# Fitting a nanobody to a bacterial PIN-like protein

How does a binder grip a surface where oily side chains, exposed backbone and charged groups lie close together? Burying nonpolar surface is favorable, but any polar group buried with it needs a partner to replace the water it loses. Here the surface belongs to a bacterial DUF5615 family PIN-like protein, and the binder is a nanobody.

Target sequence: MKLVVDESVDAGIVRALRLEGHEVLFVDEIAPGSPDVRVLAMAADHAAPLVTADKDFGELVFRQGKAHFGVLLLRLYGLREAEKAELVVSAMRSHGAEFPGAFSVLTPETLRIRPITTA

Starting nanobody: QVQLQESGGGLVQAGGSLRLSCAASGGTSNIRIMGWFRQAPGKEREFVAASNLRSGSTYYADSVRGRFTISRDNAKNTVYLEMNSLKPEDTAVYYCAAFVRDSGGDEGDTGYFFWGQGTQVTVSS

Residues are numbered sequentially along each chain, without an antibody numbering scheme. All structures and binding effects are computed rather than measured, so they may be mistaken.

## 1. R32N and F99Y

In which direction do R32N and F99Y push predicted binding? Sharply downward. In CDR1, R32 forms a salt bridge with target D45, which neutral asparagine only grazes. In CDR3, tyrosine keeps F99's packing on target A44 and A67 but loses H68. Either loss could matter, and the starting design remains the current lead.

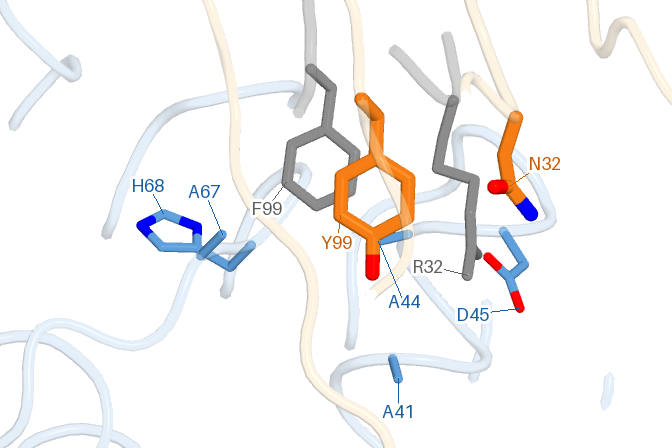
R32N and F99Y near target A44, D45, A67 and H68, with old side chains gray, new ones orange and target residues blue. These views use one predicted model apiece and draw its polar contacts as dashes; only those that persist from model to model count as bonds in the text.

## 2. S57K and R101I

If you tried S57K and R101I, what would you anticipate for binding? The prediction is an improvement. Neither serine nor lysine at CDR2 position 57 holds a steady contact, and isoleucine drops R101's faint contacts with target A41, D45 and A67.

Elsewhere, binder F99 gains target F69, F113 gains target G101, and D109 makes a backbone hydrogen bond with target A67, while I33 leaves target D45. The benefit may therefore be indirect. Both mutations enter the current lead.

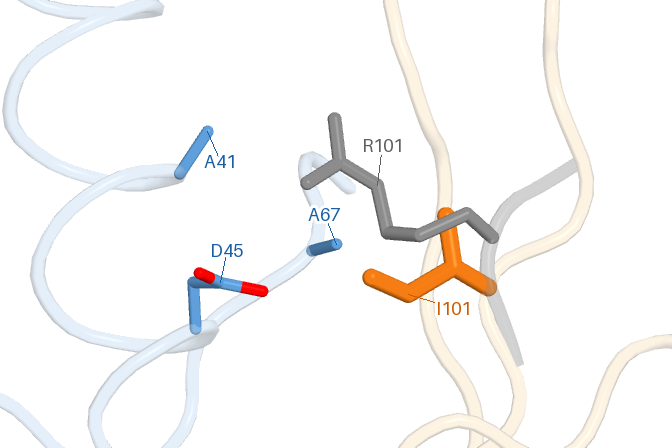
R101I beside target A41, D45 and A67.

## 3. F113V

In the model, does F113V tighten or loosen the complex? It loosens it greatly, leaving no reliable pose. The CDR3 phenylalanine packs against target F69, G101 and I116, and valine is probably too short to span that nonpolar patch.

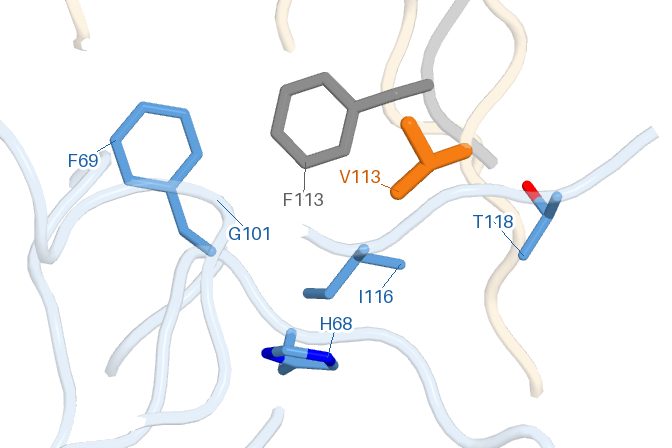
F113V among target F69, G101 and I116.

## 4. D109H and F113M

Does the D109H, F113M variant enhance predicted binding? No, it reduces it. D109's backbone hydrogen bond with target A67 gives way to glancing contacts with target G65, K66 and A67. Methionine still reaches target F69 and I116 but misses G101. A flexible chain may replace a flat ring poorly, though either mutation could be responsible.

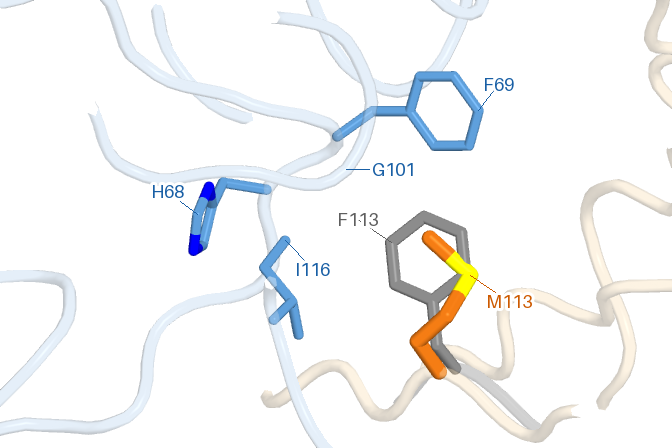
F113M beside target F69, G101 and I116.

## 5. Y59D and F113K

Will Y59D and F113K let the binder engage the target more strongly? No, far less strongly by prediction, with no dependable pose. Y59 in CDR2 lies against target K2, H46 and A47, while F113 covers the nonpolar patch. Both rings become charged groups, which are costly to bury, and we cannot apportion the damage.

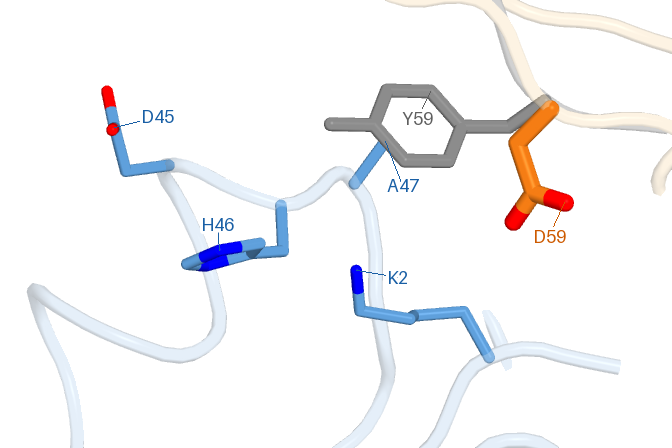
Y59D laid onto the earlier pose, near target K2, H46 and A47.

## 6. F99G

Which way does F99G move computed binding? Steeply downward, and the binder's placement becomes uncertain. Glycine removes the ring that rests on target A44, A67, H68 and F69. It also frees the backbone, so lost packing and a floppier CDR3 are both plausible causes.

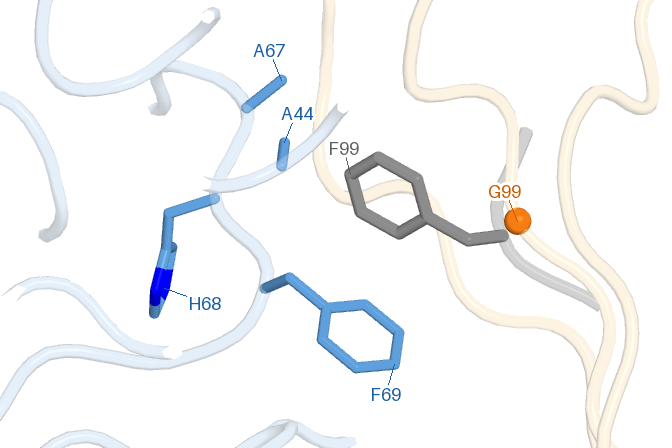
F99G laid onto the earlier pose, facing target A44, A67, H68 and F69.

## 7. F99Y and Y112E

What would you expect from F99Y together with Y112E? A large predicted decline, without a credible pose. Tyrosine adds a hydroxyl to F99's packed ring, and glutamate replaces a CDR3 ring that leans on target A119. F99Y has now appeared in two poor variants, but never alone, so the case against it is circumstantial.

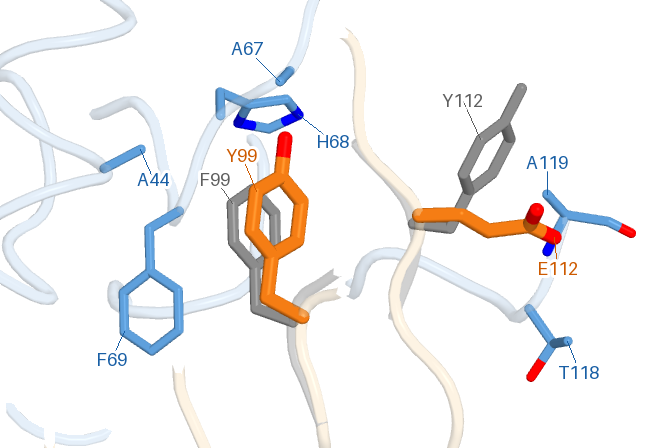
F99Y and Y112E laid onto the earlier pose, near target A67, H68, F69 and A119.

## 8. I101R and Y112F

Do I101R and Y112F tighten or loosen the modelled complex? They tighten it. Where isoleucine has no steady partner, the restored arginine forms a salt bridge with target D45. F112 gives up tyrosine's packing on target A119 and merely brushes A67.

Nearby contacts also change: binder W115 gains a hydrogen bond to target I116's backbone, while D109 loses its bond to target A67. The salt bridge is an appealing explanation, but it is not tested separately. This variant becomes the current lead.

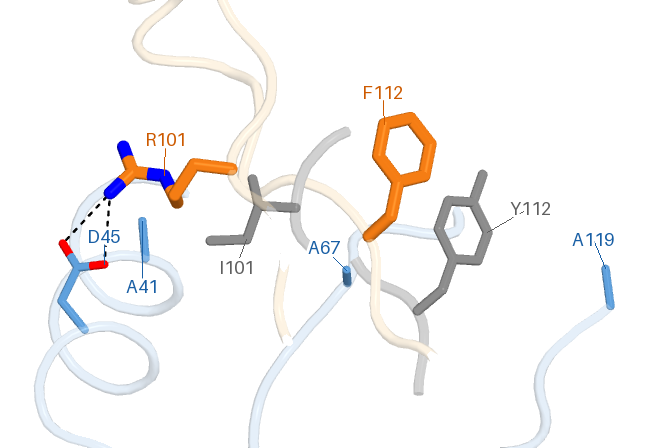
I101R and Y112F with target D45, A67 and A119.

## 9. A50V and Y59R

Is predicted binding enhanced by A50V and Y59R? No, it falls greatly, and no trustworthy pose emerges. A50 in CDR2 just touches target A47, so valine might crowd it. Arginine replaces Y59's packing with a positive charge near target K2. Crowding, repulsion or both could be at work.

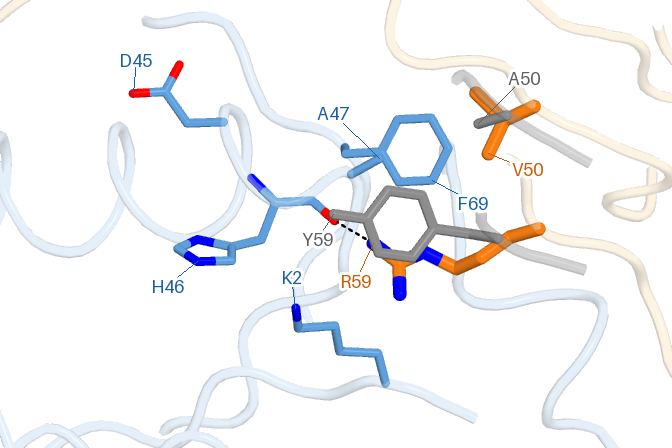
A50V and Y59R near target K2, H46, A47 and F69.

## 10. F113Y

Will F113Y give stronger engagement in the model? No, much weaker, with no well-defined pose. The only addition is a hydroxyl on the ring that packs against target F69 and I116. This suggests that the site lacks either room or a hydrogen-bonding partner for it.

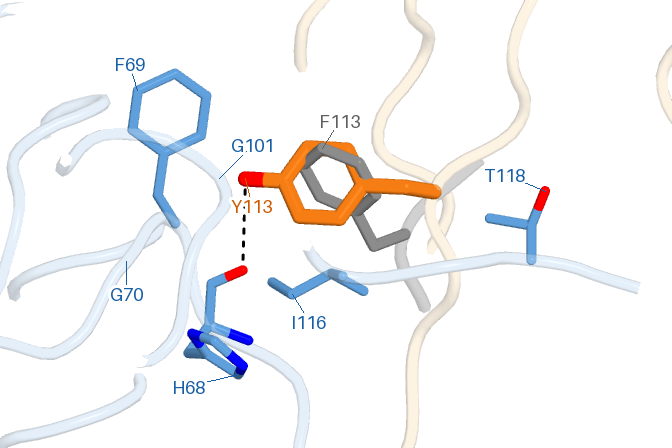
F113Y among target F69, G101 and I116.

## 11. D109S and F113L

Where do D109S and F113L send predicted binding? Far downward. Serine loses D109's light touch on target K66, while leucine retains the packing on target F69 and I116. These contacts hardly explain so large a drop. Leucine may fit less snugly than a ring, or the aspartate's charge may matter.

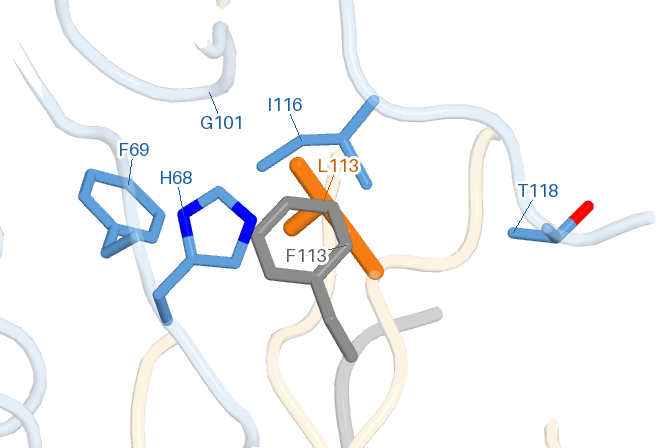
F113L beside target F69 and I116.

## 12. Y59E

What outcome would you anticipate for Y59E? A severe decline in predicted binding, with no settled pose. Glutamate might seem a natural partner for target K2, but it replaces a ring that also packs on target H46 and A47. A nearby opposite charge apparently cannot compensate.

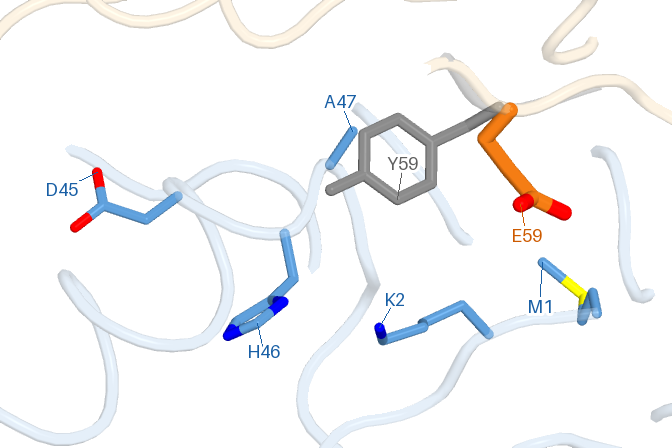
Y59E laid onto the earlier pose, near target K2, H46 and A47.

## 13. Y59N

Does Y59N tighten or loosen the computed complex? It tightens it. Asparagine gives up target H46 but still packs on K2 and A47, and now hydrogen-bonds to the backbone of both. A short, neutral amide seems to suit these backbone groups, so an aromatic ring is not required here.

The pose also shifts. Binder F47 gains packing on target M1 and A97, I33 moves from target D45 to A44, and N52 loses its hydrogen bond to target D45's backbone. Y59N joins the current lead.

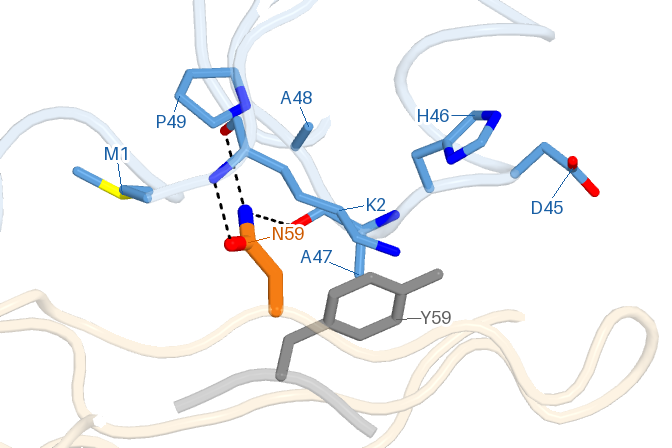
Y59N beside target K2, H46 and A47.

## 14. N59K and T110R

Does the N59K, T110R variant enhance binding in the model? No, it reduces it heavily, and the binder cannot be placed with confidence. Lysine removes the amide bonded to target K2 and A47 and brings like charges together. Bulky arginine replaces a CDR3 threonine that rests on target G65. Either could disrupt the fit.

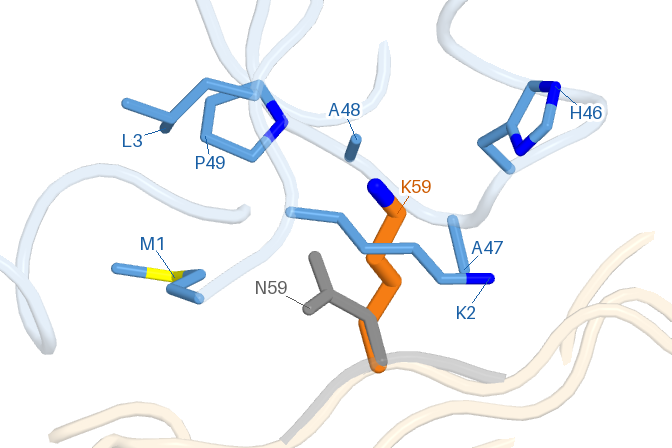
N59K laid onto the earlier pose, near target K2 and A47.

## 15. F99N and F112D

Will F99N and F112D let the binder hold on more strongly? No, about as strongly, according to the prediction. Asparagine abandons F99's packing on target A67 and H68, and D109's backbone bond to target A67 disappears. Position 112 has no steady contact before or after.

The contacts do not explain this tolerance, given the result for F99G. Perhaps the shifted pose depends less on the ring, or glycine's flexibility was the earlier problem. Neither mutation is kept.

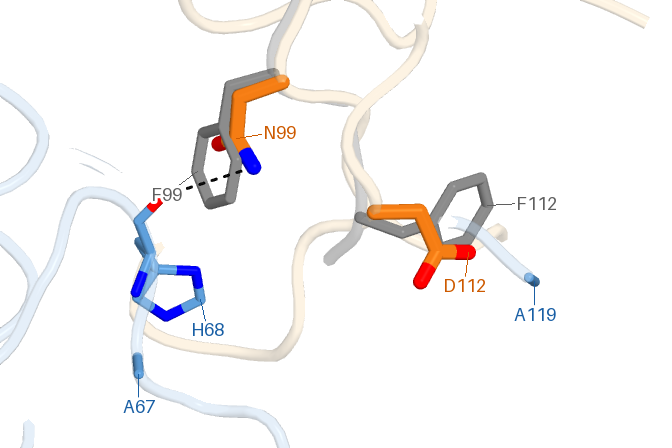
F99N and F112D with target A67, H68 and A119.

## 16. S55N

In which direction does S55N push predicted binding? It stays about level. Serine and asparagine at this CDR2 position both hydrogen-bond to target D45's backbone. Binder N52 gains a bond to that backbone too, but K57 loses its salt bridge and packing with D45. These changes may offset each other, and the current lead keeps serine.

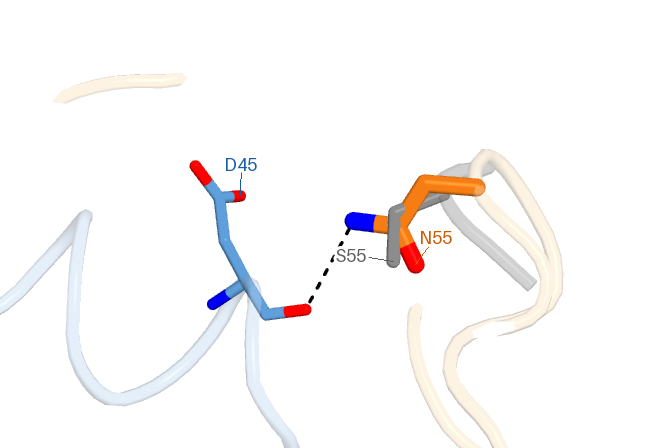
S55N beside target D45.

## What this target wants

The best design is variant 13, which carries S57K, Y59N and Y112F relative to the start. Its predicted binding is far better, and its interface is modelled with confidence.

Final nanobody: QVQLQESGGGLVQAGGSLRLSCAASGGTSNIRIMGWFRQAPGKEREFVAASNLRSGKTNYADSVRGRFTISRDNAKNTVYLEMNSLKPEDTAVYYCAAFVRDSGGDEGDTGFFFWGQGTQVTVSS

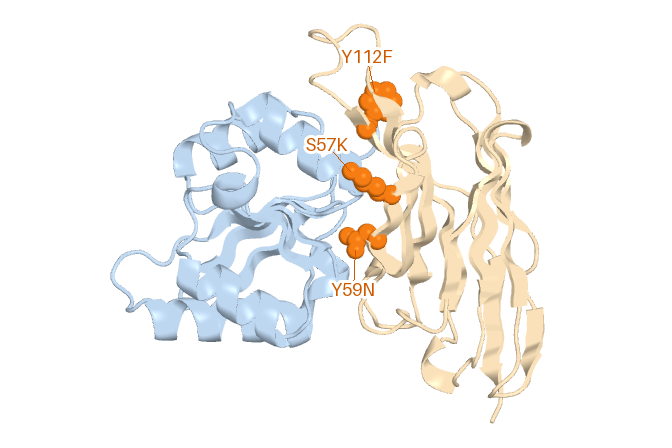
The final complex, with the target pale blue, the binder pale orange and side chains that differ from the start as orange spheres.

The predictions favor a nonpolar center around target F69, P100 and I116. Binder F113 covers F69, G101 and I116, and every variant replacing it fares worse, including the lone changes to valine and tyrosine. Binder I33, F37, F47 and A50 add to this packing, although none is tested alone.

Beside that center, they favor polar partners for exposed backbone. The clearest case is neutral N59, bonded to target K2 and A47. Binder N52 and S55 bond to the backbone of target A44 and D45, with asparagine also acceptable at 55, and K57 pairs with D45's charge in the final pose.

The changes to avoid are any departure from phenylalanine at 113, glycine at 99 and charge at 59, where only glutamate is tested alone. In the final pose, positions 99 and 112 appear more forgiving, accepting asparagine and aspartate together with little predicted change.